What changes predicted binding of a minibinder to HldE? One design, worked through change by change

The target here is HldE, a bacterial enzyme that helps make the heptose sugars of lipopolysaccharide. The binder is an 89-residue minibinder built from four helices. Every structure and binding effect below is a computer prediction, and nothing has been measured in a lab.

Target sequence (HldE): MIEQRKKIIVYTVGVWDMFHIGHLKLLKAAKALGDLLIVGVNTDALVKEYKGHYPLLCWEDRAAVVEACRFVDMVIPAVSLEKDKLLEEIDADILVHGNDKKILGHDYMIRNNRRVVYLPYTEGRSSSTLRKTLKRYYEEQIRMESGRA
Starting binder: MSESIEELRAIFDRARAERRALAERQKGASPEEFAAIVLRYEELGRVMDQAIIALLRRGVEVSRDLIREARGENGLSPDALARYVERQR

The two are predicted to dock like this:
């Protein structure tokens, strides 16, 4: 029997809160690097621990929205910022991450002759930018409804 | 190193069966029993995930329902495990 070509597994992870076009572009680019895209979704507890607050949407809803993205083959929970054990367990060939100073899992991937790819964020389309826009819009709606306009 | 497709399915099915039994045992569990159940439940979820990934890598279709089940449900979510871990510290 002729062996099938080994499918290339791409892994990326994030909070994916308030899913937006920047998230979609990142996932599209990540999928294009391989055959299977596995996406970690940070648990509510993990986000609270390192950011000091919970995400706007619960883990189940964030995971469901990410899973619905056509580029995503599998969603798994991410319970830690450390990635080495998880990268080994899923046998990831490519780790994709947003542009920052340090990525956990980089050294693991390099030591195992695997790839790490840093993809640019779409400026102005972050979750924090959306939150600020929504807050200002909502405050304006309350002011108008109270008759103070 | 490389399990057969049949072996991977068996691994998945055994982990799935044990997880379902754990979900039943959580009813009326003491705090210590609940902690042990959540830890084992999480471990079996990772076993199921690894089997799914190995099957997908070989071009075997795996339903999204099975993938969702492997993620965990019924109050034994990843966040239940994380909350338990926080209480132990």
């Amino acid at each position: 029997m002729i062996e099938q070509r080994k499918k290339i597994i791409v892994y990326t992870v994030g909070v994916w809160d308030m899913f937006h076009i920047g998230h979609l572009k990142l996932l599209k680019a990540a999928k294009a690097l391989g055959d299977l895209l596995i996406v970690g979704v940070n648990t509510d507890a993990l986000v609270k621990e390192y950011k000091g607050h919970y995400p706007l949407l619960c883990w189940e809803d964030r995971a469901a929205v990410v899973e619905a993205c056509r580029f995503v083959d599998m969603v798994i929970p991410a319970v830690s910022l450390e990635k080495d054990k998880l990268l080994e367990e899923i046998d990831a060939d490519i780790l994709v991450h947003g542009n920052d100073k340090k990525i956990l899992g980089h050294d693991y991937m390099i030591r195992n002759n695997r790839r790490v790819v840093y993809l640019p964020y779409t400026e102005g389309r972050s979750s924090s930018t959306l939150r600020k826009t929504l807050k200002r819009y909502y405050e304006e709606q309350i002011r108008m409804e109270s008759g103070r306009a | 190193m490389s399990e057969s497709i049949e072996e991977l399915r068996a691994i998945f099915d055994r982990a799935r069966a044990e997880r379902r039994a754990l979900a039943e045992r959580q009813k009326g569990a003491s705090p210590e029993e609940f902690a042990a159940i959540v830890l084992r439940y999480e471990e079996l979820g990772r076993v199921m995930d690894q089997a799914i990934i190995a099957l997908l890598r070989r071009g075997v279709e795996v339903s999204r329902d099975l993938i969702r089940e492997a993620r965990g449900e019924n109050g034994l979510s990843p966040d239940a495990l994380a909350r338990y871990v926080e209480r132990q510290r």

The starting binder lays helices 2 and 3, plus the start of helix 4, against the target. In helix 2, binder residues I52, I53 and L56 cover a greasy patch made by the target's L36, I38, M74 and I90. Next to them, binder R57 reaches the target's D91 and D93. In helix 3, binder R64, R68 and R71 face the target's E67, V72, W59 and V75. At the start of helix 4, binder P78 and D79 sit by the target's P77, T43 and D44. So the site mixes a hydrophobic center with many acidic residues, and a few lysines (K6, K7, K85) lie near helix 2. This design is the first baseline, and each trial is compared with the baseline of the moment.

Trial 1 makes one change, I to R at position 67 in helix 3. The isoleucine only grazes the target's E67, D73, M74 and V75. The result is a large predicted gain, so R67 joins the baseline. The new arginine forms a salt bridge with the target's D73 and a hydrogen bond to that residue's backbone, while binder D49 also comes to rest on I76. A likely reason is that a long positive side chain suits an acidic neighbor better than a greasy one does.

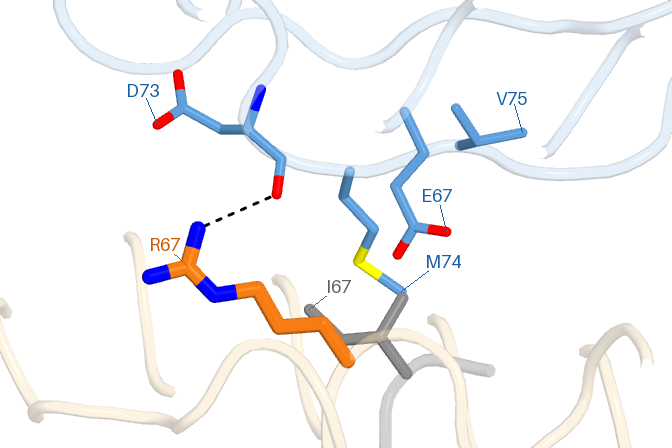
I to R at position 67, with the old side chain in gray, the new one in orange and target residues E67, D73, M74 and V75 in blue. Here and below, any dashes link polar atoms that lie close in one sampled model; the discussion ignores those that don't recur across predictions.

Trial 2 changes R to E at position 68, also in helix 3. The arginine lies against the target's E67 and forms a salt bridge with it. With glutamate there, computed binding goes down sharply, and the baseline stays put. E68 now faces E67 with the same negative charge, and the R67 salt bridge to D73 disappears too. Repulsion between like charges probably explains much of this.

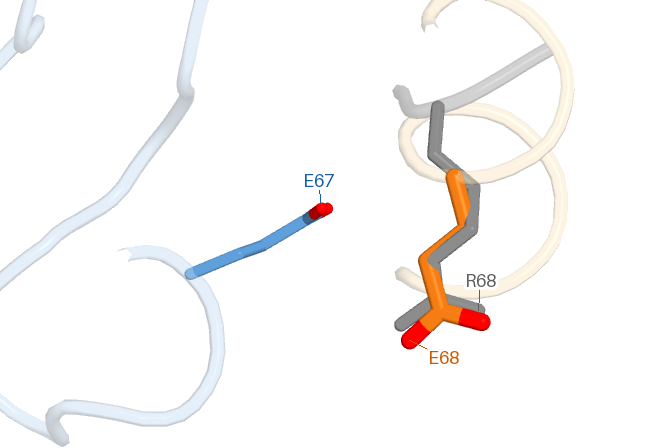
R to E at position 68, beside target residue E67.

Trial 3 changes R to H at position 57 in helix 2. This arginine touches the target's K6, I9 and D91, hydrogen-bonds to the backbone of K7 and D91, and forms salt bridges with D91 and D93. The histidine version is expected to be a much weaker binder, so R57 is kept. H57 still touches K6, I9 and D91 and bonds to the K7 backbone, but both salt bridges are gone. Histidine is shorter and mostly uncharged at neutral pH, which probably makes it a poor partner for two aspartates.

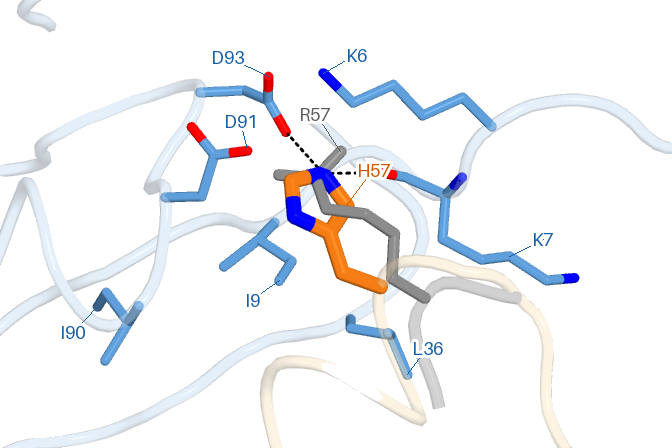
R to H at position 57, with target residues K6, K7, I9, L36, I90, D91 and D93.

Trial 4 combines P to Q at position 78, in the loop before helix 4, with R to W at position 83 in helix 4. The proline rests on the target's T43, W59 and P77, and the arginine forms salt bridges with D44 and E60. Together the changes bring a large predicted loss, and neither is kept. Neither new side chain holds a steady contact, and binder D79 loses its touch on T43. Losing a positive charge between two acids may well matter, but the pair can't be split into separate costs.

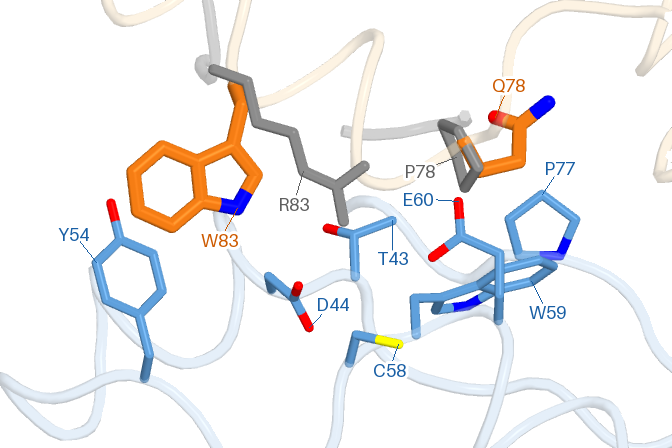
P to Q at position 78 and R to W at position 83, with target residues T43, D44, Y54, C58, W59, E60 and P77.

Trial 5 changes E to P at position 86, further along helix 4. The glutamate makes only a glancing contact with the target's Y54. Predicted binding is reduced, though less drastically than in the previous trial, and E86 stays. P86 has no steady contact. Since so little contact is at stake, the likelier problem is that proline fits badly within a helix.

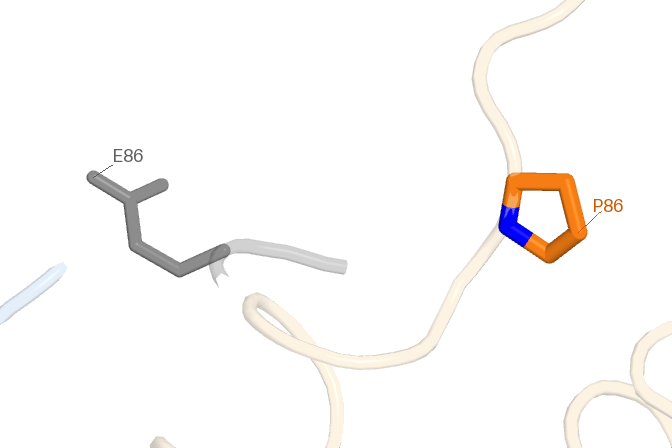
E to P at position 86, with the old binder laid onto the new pose and no target residue close enough to be drawn.

Trial 6 changes R to E at position 46 in helix 2. In the baseline this arginine has no steady target contact, and in the starting design it sits near the target's K85, which has the same charge. The swap is nevertheless expected to give a far weaker binder, and R46 remains. E46 makes no steady contact either. Elsewhere, D79 loses T43 and R83 loses its salt bridge with D44. The contacts don't explain why a change at position 46 should cost this much.

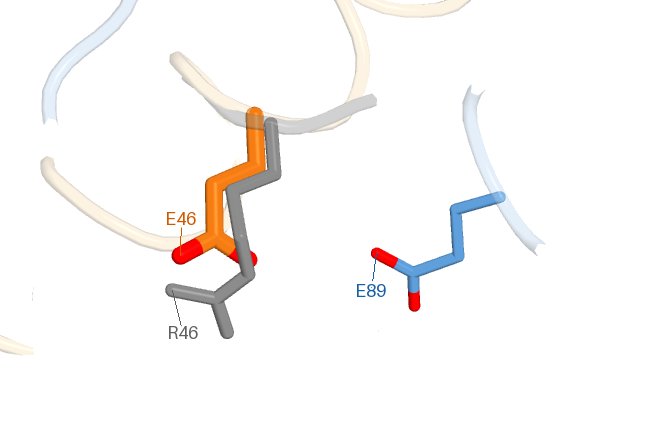
R to E at position 46, with target residue E89.

Trial 7 pairs L to M at position 56 in helix 2 with R to V at position 67. The leucine sits on the target's L36, and R67 holds D73 as described above. Predicted binding is unchanged, so the baseline stays as it is. M56 covers both L36 and M74, V67 also rests on M74, and binder R64 picks up a salt bridge with E67. The added greasy contact may offset the lost D73 bonds, which suggests that arginine at 67 is helpful but not indispensable.

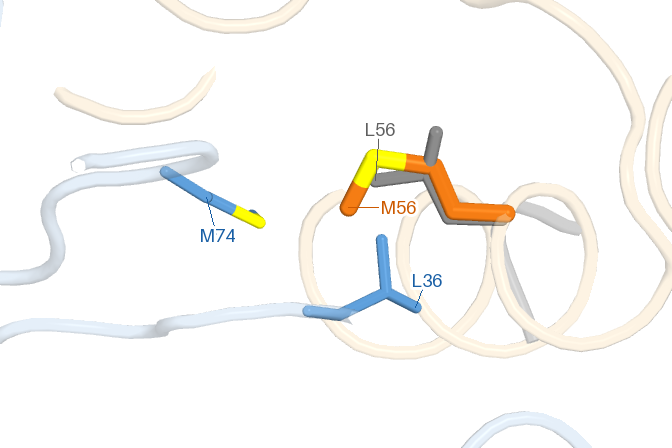
L to M at position 56, with target residues L36 and M74.

Trial 8 joins R to Y at position 64 in helix 3 with D to N at position 79 in helix 4. R64 hydrogen-bonds to the V72 backbone, while D79 touches T43 and D44 and bonds to the backbone of D44 and A45. The pair produces a large predicted loss and is dropped. Y64 lies against E67, and N79 keeps its bonds to D44 but loses T43 and A45. The salt bridges from R67 to D73 and from R68 to E67 vanish as well. Replacing a positive residue in this acidic area is a plausible part of the cause, but the two changes are not separated.

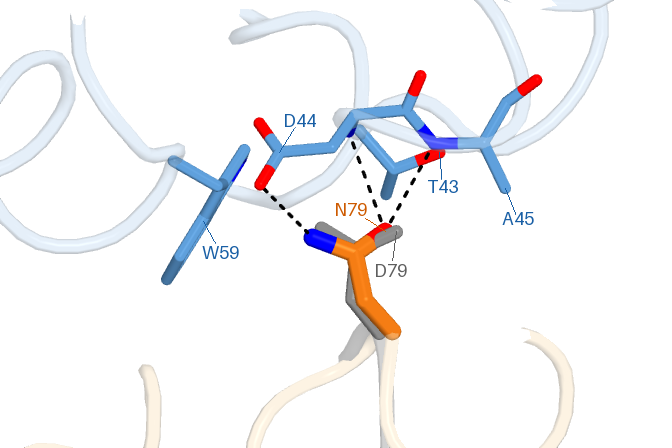
D to N at position 79, with target residues T43, D44, A45 and W59.

Trial 9 changes R to F at position 71 in helix 3. In the baseline the arginine lies on the target's W59. Computed binding goes down a long way, and R71 is retained. The model finds no placement it can trust, so there are no new contacts to read. Phenylalanine keeps the bulk but not the positive charge, so the charge may be what is missed.

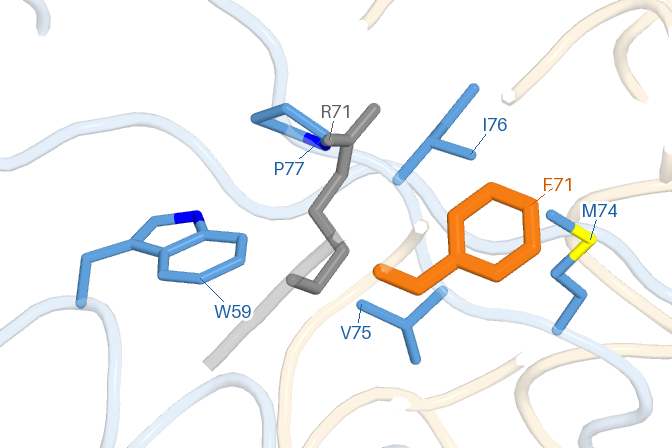
R to F at position 71, with the variant laid onto the earlier design's pose and target residues W59, M74, V75, I76 and P77.

Trial 10 takes two neighbors in helix 3 together, R to V at position 67 and R to L at position 68. The first arginine serves D73 and the second serves E67. Without both, the design is expected to be a far weaker binder, and the baseline holds. Again no reliable pose emerges. V67 was tolerated alongside M56 in trial 7, so suspicion falls on L68 or on losing both charges at once, but no trial here settles which.

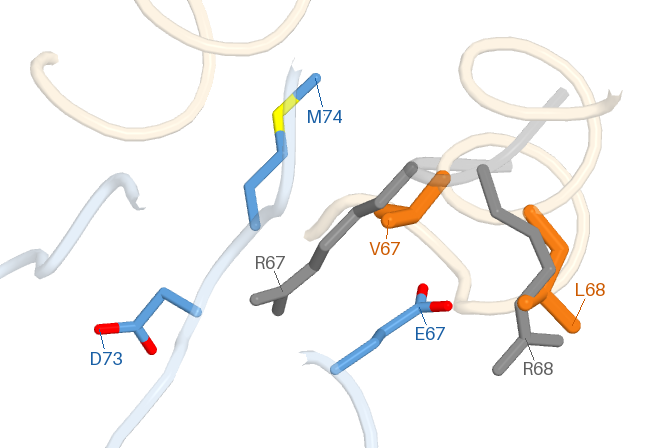
R to V at position 67 and R to L at position 68, with the variant laid onto the earlier design's pose and target residues E67, D73 and M74.

Trial 11 changes L to D at position 56 and R to Y at position 58, both in helix 2. L56 sits on the target's L36, and R58 just brushes Q4. There is a large predicted loss, and both original residues stay. The predicted pose is too uncertain to yield contacts. A charged aspartate facing a leucine is the more obvious suspect, though Y58 can't be cleared.

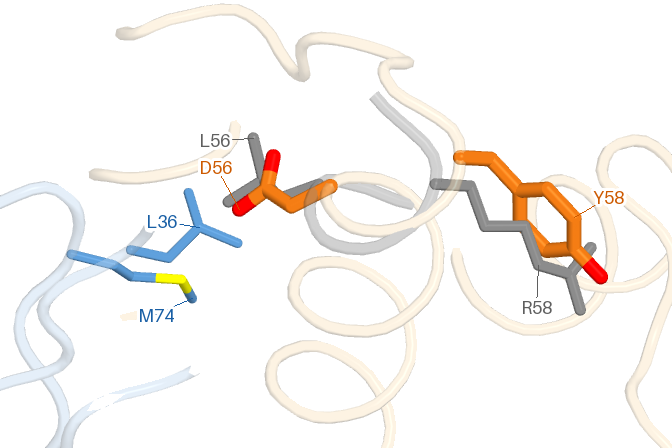
L to D at position 56 and R to Y at position 58, with the variant laid onto the earlier design's pose and target residues L36 and M74.

Trial 12 combines Q to E at position 26 in helix 1 with Q to R at position 50 in helix 2. Q26 has no steady target contact, and Q50 rests on the target's E89. Predicted binding is improved, a clear step though smaller than the one in trial 1, and both changes enter the baseline. R50 now forms a salt bridge with E89 and also touches I90, while E26 still contacts nothing. The new charge pairing at position 50 is the likely source, but E26 was never tested alone.

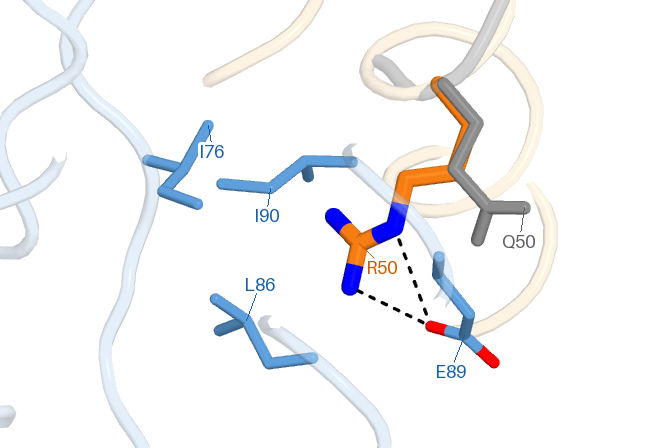
Q to R at position 50, with target residues I76, L86, E89 and I90.

Trial 13 makes two changes, R to I at position 71 and A to L at position 82 in helix 4. R71 lies on W59 and V75, and A82 barely meets A45. The outcome is a large predicted loss, and neither change is kept. I71 still touches W59 but not V75, while L82 gains contact with A45 and Y54. Extra greasy contact does not rescue the design, which fits a need for arginine at 71, although L82 could also be at fault.

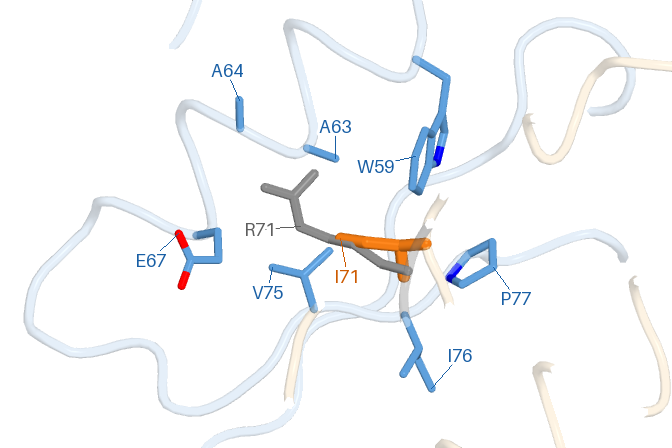
R to I at position 71, with target residues W59, A63, A64, E67, V75, I76 and P77.

Trial 14 tries L to M at position 56 by itself, on the updated baseline. The leucine still sits on L36. Predicted binding is unchanged, and L56 stays. M56 reaches both L36 and M74, and R67 also settles on M74. The two side chains are similar in size and greasiness, so an even result is reasonable.

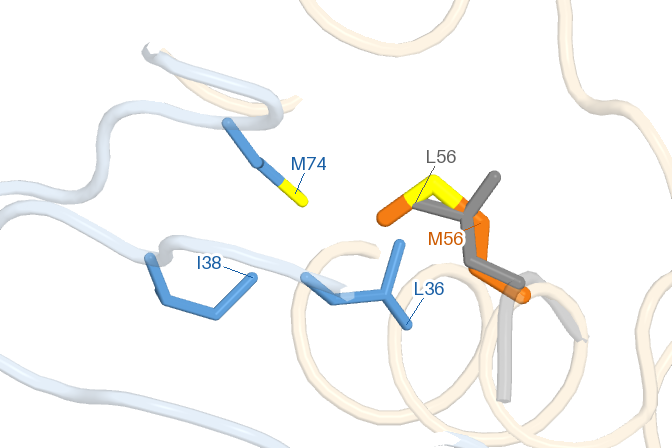
L to M at position 56, with target residues L36, I38 and M74.

Trial 15 changes I to E at position 53 in helix 2. The isoleucine nestles among the target's I38, M74 and I90. The glutamate version is expected to be a far weaker binder, so I53 remains. No dependable pose is left to describe. Putting a negative charge among three hydrophobic residues is the likely reason.

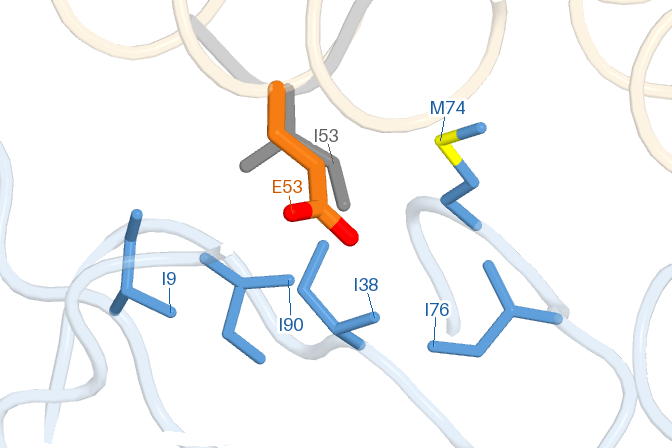
I to E at position 53, with the variant laid onto the earlier design's pose and target residues I9, I38, M74, I76 and I90.

Trial 16 pairs R to G at position 57 with G to K at position 59, in the loop after helix 2. R57 holds D91 and D93, and G59 only skims K7. Computed binding goes down steeply, and the baseline is untouched. The pose is again unreliable. Glycine has no side chain to answer the aspartates, which agrees with the histidine result in trial 3, but K59 may add its own cost near the target's lysines.

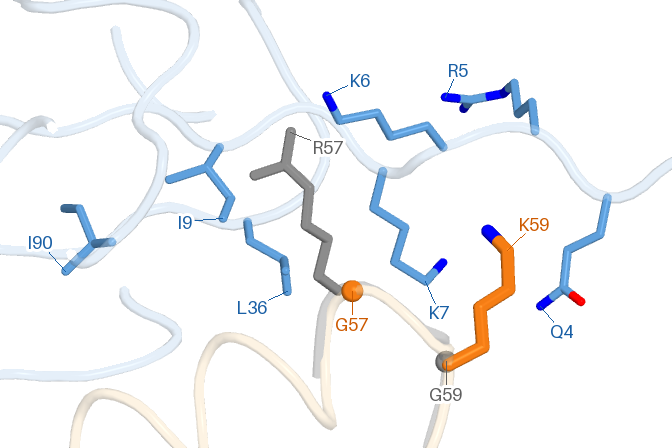
R to G at position 57 and G to K at position 59, with the variant laid onto the earlier design's pose and target residues Q4, R5, K6, K7, I9, L36 and I90.

Trial 17 combines R to Q at position 68 with S to P at position 77, in the loop before helix 4. R68 pairs with E67, and S77 hydrogen-bonds to E60. The pair gives a predicted loss of moderate size and goes no further. Q68 still touches and hydrogen-bonds to E67 but has no charge to offer, and P77 only grazes E60. Either loss could contribute.

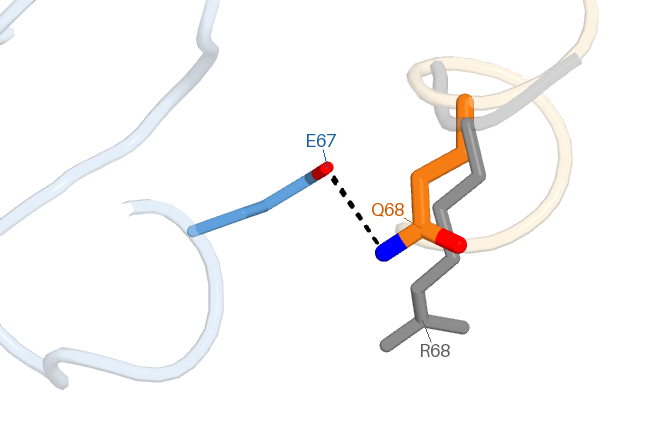
R to Q at position 68, with target residue E67.

Trial 18 changes R to N at position 64 and R to D at position 68. Both arginines form salt bridges with E67, and R64 also bonds to the V72 backbone. Predicted binding is reduced, and both arginines stay. N64 has no steady contact, and D68 places a negative charge near E67. R71 does gain a salt bridge with E67, but that evidently doesn't make up the difference. Like charges meeting at position 68 again seem a fair explanation, with N64 possibly adding to it.

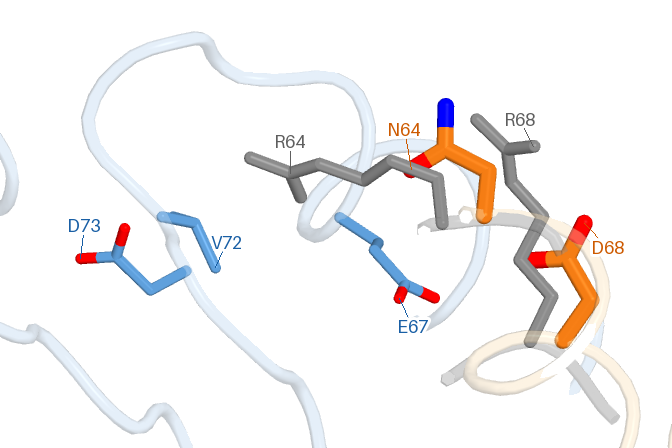
R to N at position 64 and R to D at position 68, with target residues E67, V72 and D73.

The best design overall is therefore the one set in trial 12. It carries R67, E26 and R50, and its predicted binding is far better than that of the starting design.

Final binder: MSESIEELRAIFDRARAERRALAEREKGASPEEFAAIVLRYEELGRVMDRAIIALLRRGVEVSRDLRREARGENGLSPDALARYVERQR

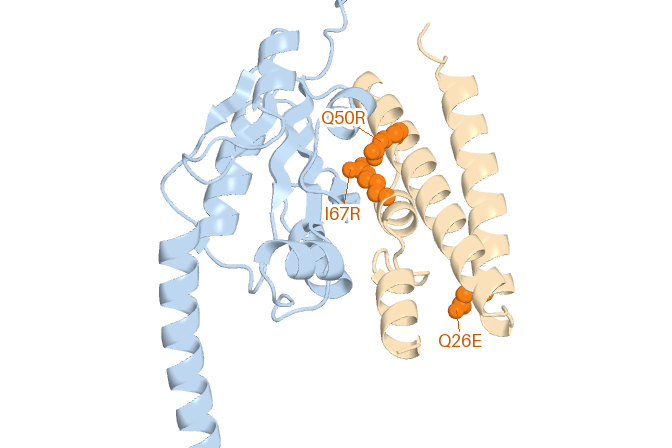
The whole final complex, with the target in pale blue, the binder in pale orange and the side chains that differ from the start as orange spheres.

So what does this target want from a binder? Above all, the predictions favor arginines facing its acidic residues. Position 57 should stay arginine for D91 and D93, since both H and G come with large losses. Position 68 should stay arginine for E67, since every variant there does worse, although only E was tried alone. Position 71 also favors arginine, with F failing alone and I failing alongside another change. Arginine at 50 looks useful against E89, and arginine at 67 clearly beats isoleucine, though valine held level when paired with M56. Arginines at 64 and 83 look worth keeping, but they were only changed in pairs.

The greasy center needs greasy side chains. Position 53 favors isoleucine, and position 56 accepts leucine or methionine equally well. The predictions speak against acidic residues at 53 and 68, and probably at 56. They also favor leaving R46 alone, for reasons the contacts don't show, and keeping proline out of position 86. Around the start of helix 4, S77, P78 and D79 are best left as they are until each is tested alone.